# Mutating a helical minibinder against a DMP19 family protein

The binder covers a mostly helical surface of a DMP19 family protein from Apibacter. Asparagine, glutamine and glycine residues fill the middle of this site, with an aspartate-rich stretch on one side and a mix of aromatic and polar residues on the other.

Target sequence: MESIIDRYYNLSVQGSKEDWFSGEISIKWYEYIFELSLKLRITYLVTILHNQVFNGGFDQYFINGYGQFSLLTIRALLDIEAYEKAFIVQKAYDSVNEDKLDDQFFRNKLLKKQIKGLFDDDKLIDELDLLSDEYYETENKVKILDLLTKYLKK

The starting binder has 64 residues and meets the target with two helices: MSKSERKKLRESKIEVHEILDKIERIITRRFSSGKFTPEEEKRILRVFYSLQREVHELFRILKR

Computed backbone of the complex, before any changes:
Amino acid sequence: MESIIDRYYNLSVQGSKEDWFSGEISIKWYEYIFELSLKLRITYLVTILHNQVFNGGFDQYFINGYGQFSLLTIRALLDIEAYEKAFIVQKAYDSVNEDKLDDQFFRNKLLKKQIKGLFDDDKLIDELDLLSDEYYETENKVKILDLLTKYLKK
Amino acid sequence: MSKSERKKLRESKIEVHEILDKIERIITRRFSSGKFTPEEEKRILRVFYSLQREVHELFRILKR
Repeated sequence: MESIIDRYYNLSVQGSKEDWFSGEISIKWYEYIFELSLKLRITYLVTILHNQVFNGGFDQYFINGYGQFSLLTIRALLDIEAYEKAFIVQKAYDSVNEDKLDDQFFRNKLLKKQIKGLFDDDKLIDELDLLSDEYYETENKVKILDLLTKYLKK
Repeated sequence: MSKSERKKLRESKIEVHEILDKIERIITRRFSSGKFTPEEEKRILRVFYSLQREVHELFRILKR
């Protein structure tokens, strides 16, 4: 009835709380995802990346705060052998984290809407749109959700 | 497009992304209630993601 991805995804969000998303996004959201078991964490990160980027681009992914998971998501993509997508996410993260902040400080700035070129002007948007187009092209070659399914059935 | 119009478009885009993200969380929370069949849930998500793609494309066109 449910796909294996749906089952793992539903379990991955079972402990989430809506007050984490009211106003300024809570650090508890990152902590919760970080502490998930490996299959649950990978399922959440890959599913969220795909839904945000494929439907709204990398600017949606970062603006909505999901970009706080960028480094975890790159590792998840490598684990499911989505190598091209991992490279694309790395480029997007490097562009948005131009100042090369340690990730914890980057996440904090992102959640406070303080990343220059993303919230205060359009400097990053053209590059993020190009990376979104690269992401779309990789889906024509290999579907990321097929890679995730294969990983989960191991 | 003027700097003032570009700023207004950017601010509107940020607000729309936030609203759409909130709606998505409401949708998925409603699925947890069990009131929809799996087929209905897939249809709702398909409609919602189609909306997101159209909004994304609209902002890409307008920023030029």

All structures and binding effects described here are computed, not measured. Each candidate is made from the template, the best design so far, and compared with it. Target residues are labelled as such, and all others belong to the binder.

## P38Y + R53Y + R60N

On helix 2, P38 has no steady contact, R53 hydrogen-bonds to target N55, and R60 forms salt bridges with target D129 and D133. The candidate is predicted to bind far worse. It has no reliable placement, so lost arginine contacts are only a plausible cause.

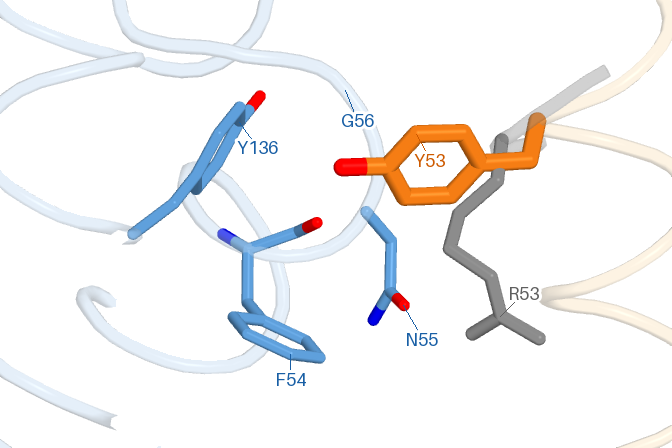
R53Y overlaid on the template pose near target N55 and Y136, with the old side chain gray, the new one orange and target residues blue. In every panel, a dashed line is a polar contact in that particular model; a bond that most other predictions lack is treated as absent in the text.

## K13E + I14Q

On helix 1, K13 pairs with target D59, while I14 rests against target I63 and F119. A weaker binder is expected. Q14 keeps that packing and adds a hydrogen bond to the target backbone, but E13 puts a negative charge beside target D59, and R10 rearranges. Repulsion probably contributes.

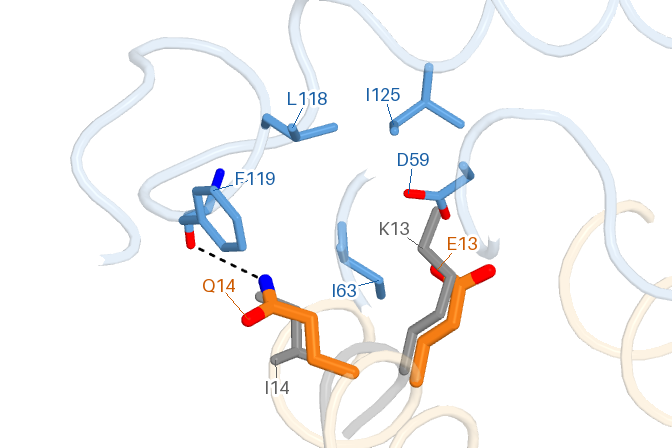
K13E + I14Q beside target D59, I63 and F119.

## E18K + Q52E

E18 on helix 1 forms a salt bridge with target K113, and Q52 on helix 2 lies against target N55. This pair is predicted to bind much worse. No dependable pose emerges, though a lysine facing target K113 could turn attraction into repulsion.

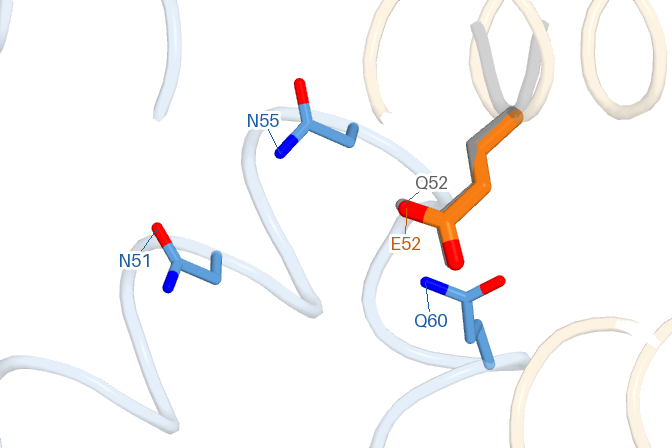
Q52E overlaid on the template pose near target N51, N55 and Q60.

## E18D + R29M

Both helix 1 positions carry salt bridges, E18 to target K113 and R29 to target E18. The candidate is expected to be a weaker binder. Neither bridge survives, likely because aspartate is too short and methionine has no charge.

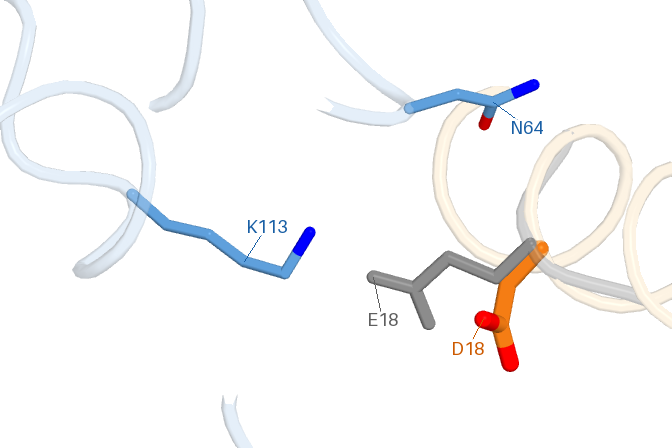
E18D with target N64 and K113.

## R25Q + Q52M

R25 on helix 1 pairs with target E18 and leans on target F21, while Q52 touches target N55. Predicted binding is far worse. The binder cannot be placed with confidence; losing the arginine's charge may matter, but the mutations are not separated.

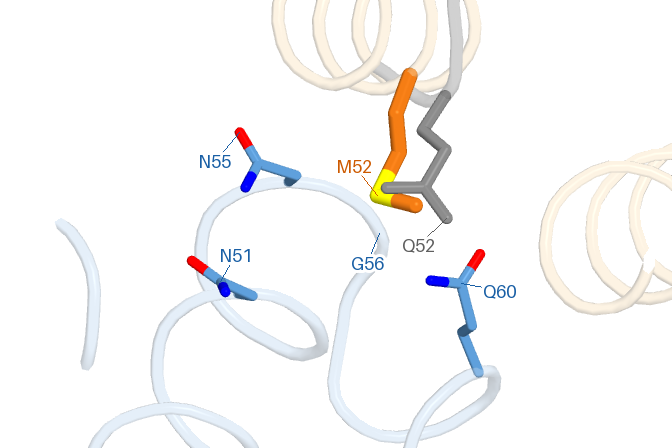
Q52M near target N55 and Q60.

## D21E + E24Q + H56G + R60V

D21 hydrogen-bonds to target Y66, E24 to target Q52, and H56 to target G56 and Y136. R60 pairs with target D129 and D133. A much weaker binder is expected. The pose is uncertain, but glycine and valine cannot supply the polar side-chain contacts that probably secure helix 2.

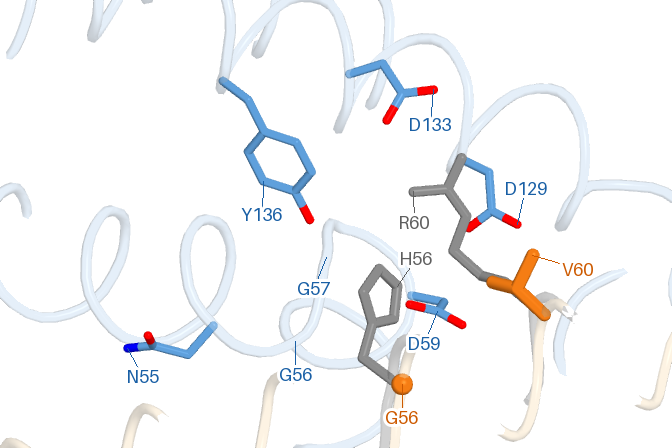
H56G + R60V overlaid on the template pose near target G56, D129, D133 and Y136.

## I14L + E18V + D21A

Along helix 1, I14 touches target I63 and F119, E18 pairs with target K113, and D21 meets target N64 and Y66. The candidate is predicted to bind far worse. With no trustworthy pose, the loss of both carboxylates is a tentative explanation.

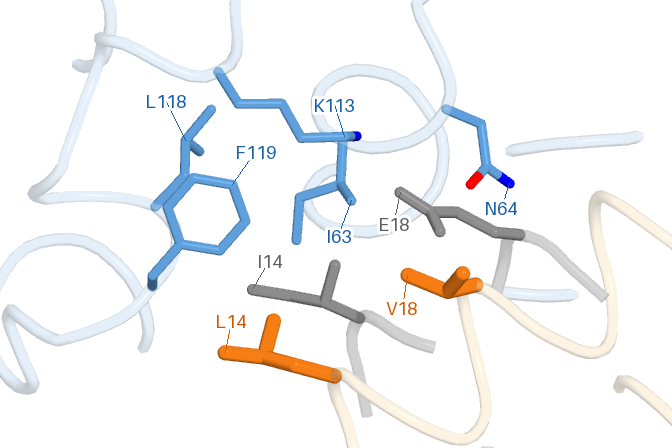
I14L + E18V near target I63, K113 and F119.

## K22V + E24Y + T28Y + Y49F

K22 and T28 lack steady contacts, and E24 hydrogen-bonds to target Q52. On helix 2, Y49 hydrogen-bonds to target N51 and touches target N55. This combination is predicted to bind better and becomes the template.

Y24 hydrogen-bonds to target Y9 and N51 and rests on target I48, while Y28 lies against target Y9. F49 keeps the packing without the hydroxyl, V22 stays out of contact, and D21 gains a hydrogen bond to target Q52. The new tyrosines probably help by reaching surface that the smaller residues leave uncovered.

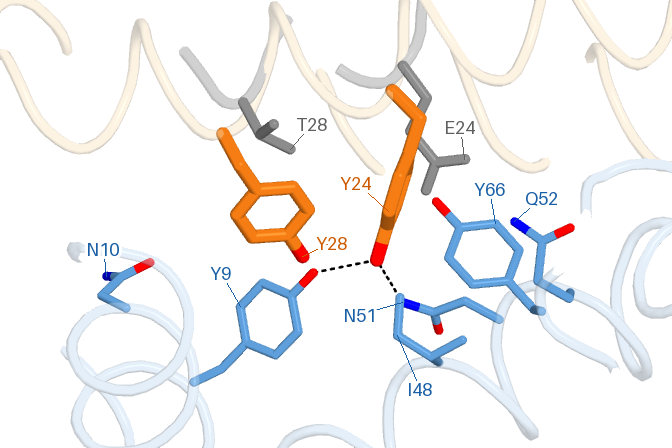
E24Y + T28Y with target Y9, I48 and N51.

## E41Q + Q52M + K63R

On helix 2, E41 has no lasting contact, and Q52 now meets target N55 and Q60. K63 touches target I125 and pairs with target D126 and D129. The result is expected to be a stronger binder, and all three mutations carry forward.

M52 packs against target N55 and Q60, R63 keeps the lysine's partners, and Q41 remains free. These contacts do not clearly explain the gain. Q52M is tolerated here, which casts suspicion on R25Q in their earlier pairing, although the templates differ.

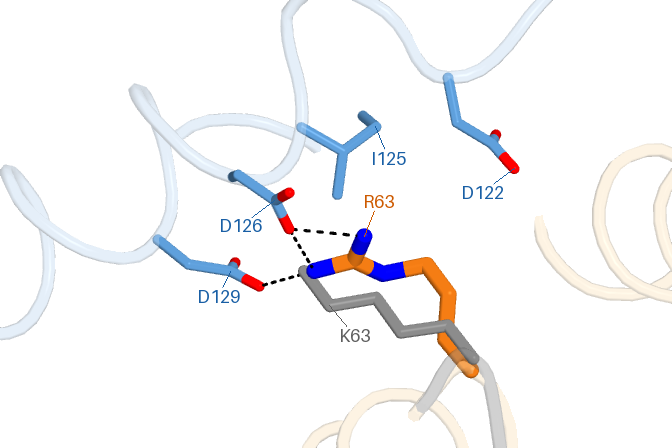
K63R beside target I125, D126 and D129.

## D21F + H56F

D21 hydrogen-bonds to target Y66, and H56 to target Y136 and the backbone of target G56. The double mutant is predicted to bind much worse. Its placement is unresolved, but phenyl rings cannot replace those hydrogen bonds, and one may crowd position 21.

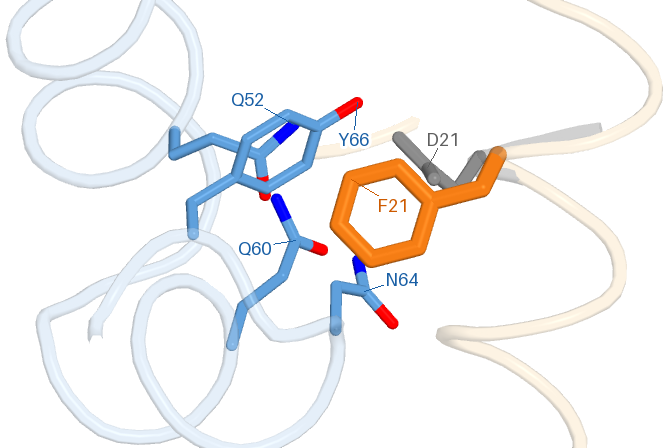
D21F overlaid on the template pose near target N64 and Y66.

## H17Y + S32L

On helix 1, H17 sits against target Q60 and I63, hydrogen-bonding to the former, while S32 has no steady partner. Better binding is predicted, making this the new template.

Y17 gives up that hydrogen bond but extends its packing to target D59, and L32 reaches target N10. The added coverage seems to outweigh losses elsewhere, including the R29 bridge to target E18 and the H56 bond to target Y136.

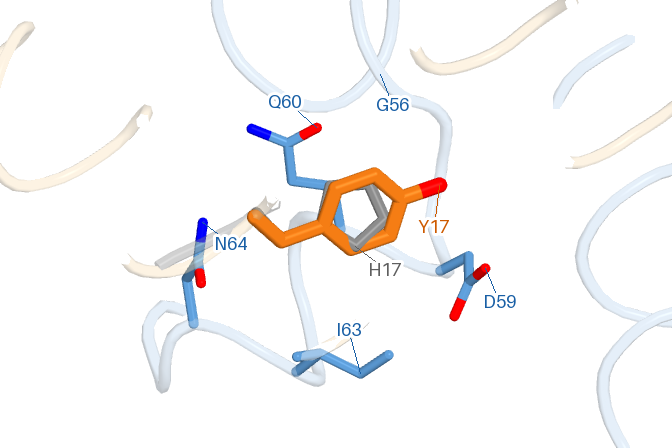
H17Y with target D59, Q60 and I63.

## E18R + L20F + H56R

E18 pairs with target K113, L20 only grazes target Q60, and H56 bonds to the backbone of target G56. The candidate is predicted to bind about as well as the template, which stays.

R18 loses its salt bridge and F20 remains peripheral. R56 pairs with target D129 and hydrogen-bonds to target Y136, and the R29 bridge returns. Gains and losses may cancel.

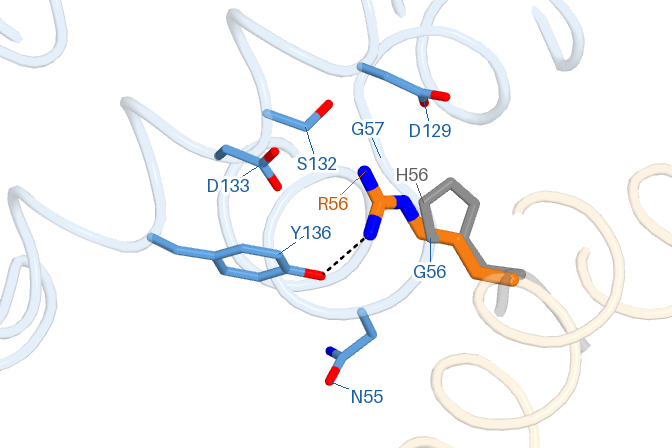
H56R among target G56, G57, D129 and Y136.

## R6K + Y17N + Y28L + P38K

R6 brushes target D122, Y17 covers target D59, Q60 and I63, and Y28 meets target Y9. P38 now touches target M1 and E2. This is expected to be a far weaker binder.

N17 retains only target Q60. L28 still touches target Y9, but Y24 loses target Y9 and I48. Shrinking the aromatic residues plausibly costs more than a new bridge from K38 to target E2 returns.

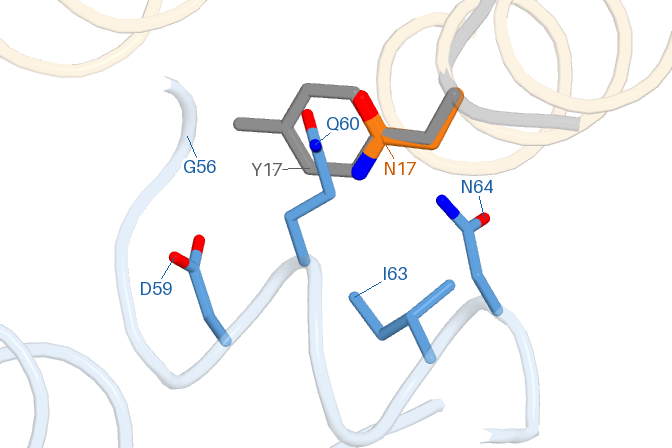
Y17N beside target D59, Q60 and I63.

## R25F + L32N

R25 pairs with target E18 and contacts target F21, while L32 rests on target N10. The candidate is predicted to bind worse. F25 packs against both of the arginine's partners without a salt bridge, and N32 hardly reaches the target. Either loss could be responsible.

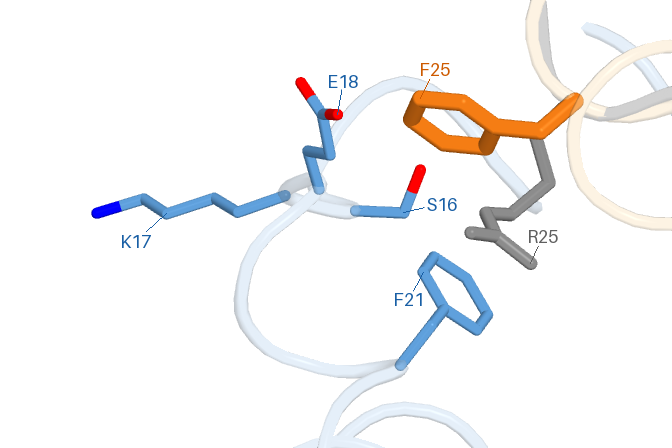
R25F with target E18 and F21.

## R10Q + E18K + R25Q + Y28F

R10 on helix 1 bonds to the loop backbone at target F119 and D120 and pairs with target D122. E18 bridges to target K113, R25 to target E18, and Y28 touches target Y9. A weaker binder is expected.

Q10 hydrogen-bonds to the backbone of target L118, Q25 to target Y66, and F28 keeps its packing. The removed salt bridges probably matter, even though R6 and R63 now pair with target D122.

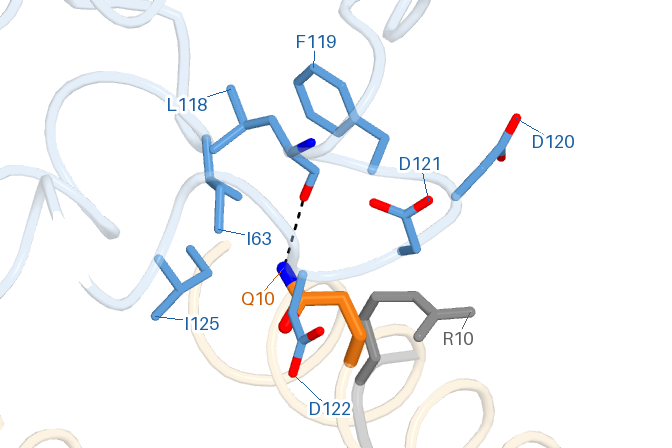
R10Q near target L118, F119, D120 and D122.

## R25Y + L32F + R53E + R60Q

R25 meets target E18 and F21, L32 touches target N10, R53 bonds to target N55, and R60 pairs with target D129 and D133. Predicted binding is much worse.

Y25 and F32 both spread over more of the target, but E53 and Q60 nearly lose contact. Extra packing on helix 1 apparently cannot make up for the missing arginines.

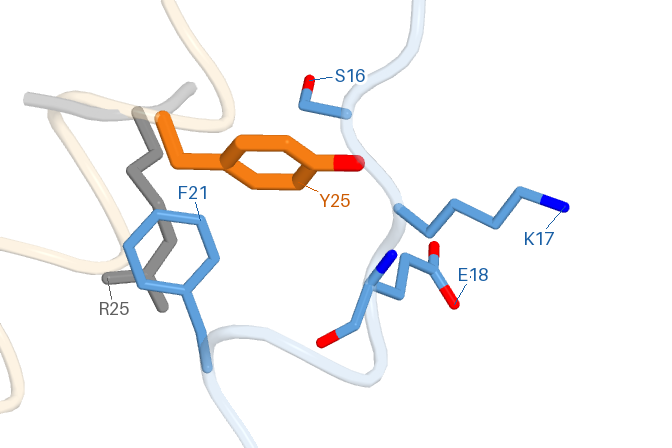
R25Y with target S16, K17, E18 and F21.

## Y24T + R25K + F49E + R60M

Y24 bonds to target Y9 and N51, and F49 lies against target N51 and N55. R25 pairs with target E18, and R60 with target D129 and D133. The candidate is predicted to bind far worse.

T24 scarcely reaches target N51, and E49 keeps only target N55. K25 and M60 still pack but form no salt bridges. Lost aromatic and charged contacts likely both contribute.

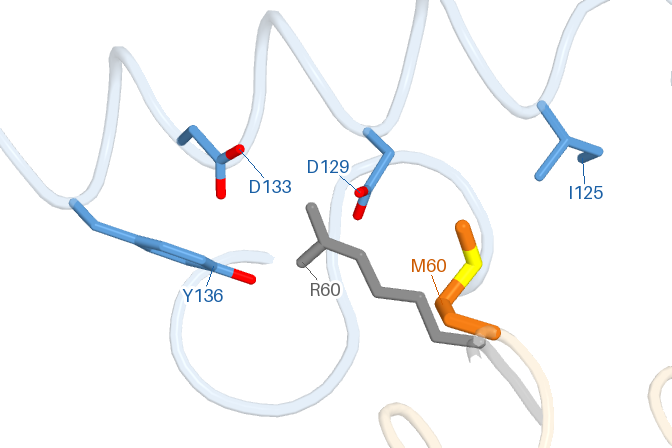
R60M beside target I125, D129 and D133.

## The design and its interface

The best design carries H17Y + K22V + E24Y + T28Y + S32L + E41Q + Y49F + Q52M + K63R. It is predicted to bind far better than the starting binder, with a confidently modelled interface.

Final sequence: MSKSERKKLRESKIEVYEILDVIYRIIYRRFLSGKFTPEEQKRILRVFFSLMREVHELFRILRR

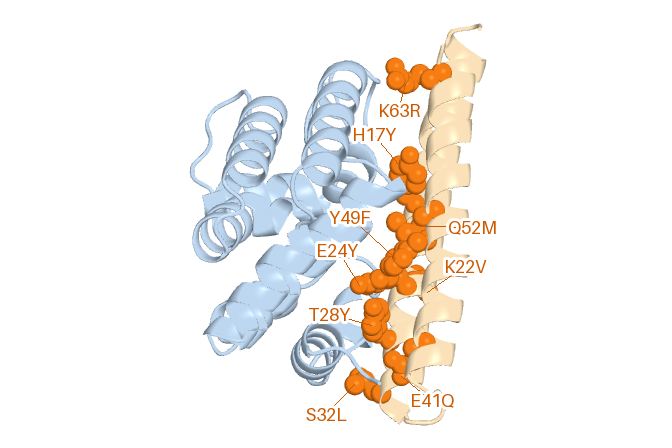
The final complex, with the target pale blue, the binder pale orange and side chains that differ from the start as orange spheres.

## What this target wants

The predictions favor broad packing added to an intact set of polar contacts. Because mutations always come in groups, each position's role is an inference.

On helix 1, they favor tyrosine at 17 over target Q60 and I63, tyrosines at 24 and 28 around target Y9, and leucine at 32. Complementary charges accompany these: R10 for target D122, K13 for target D59, E18 for target K113 and R25 for target E18. D21 supplies a short hydrogen-bond acceptor for target Y66.

On helix 2, they favor F49, M52 and R53 around target N55, and a hydrogen-bonding residue at 56, histidine or possibly arginine. Positive side chains at 60 and 63 suit target D126, D129 and D133.

The predictions argue against placing an acid beside target D59, shrinking the tyrosines at 17 and 24, or trading salt bridges for hydrophobic bulk. Every candidate that replaces D21, R25, R53 or R60 is expected to be a weaker binder, even when it gains packing.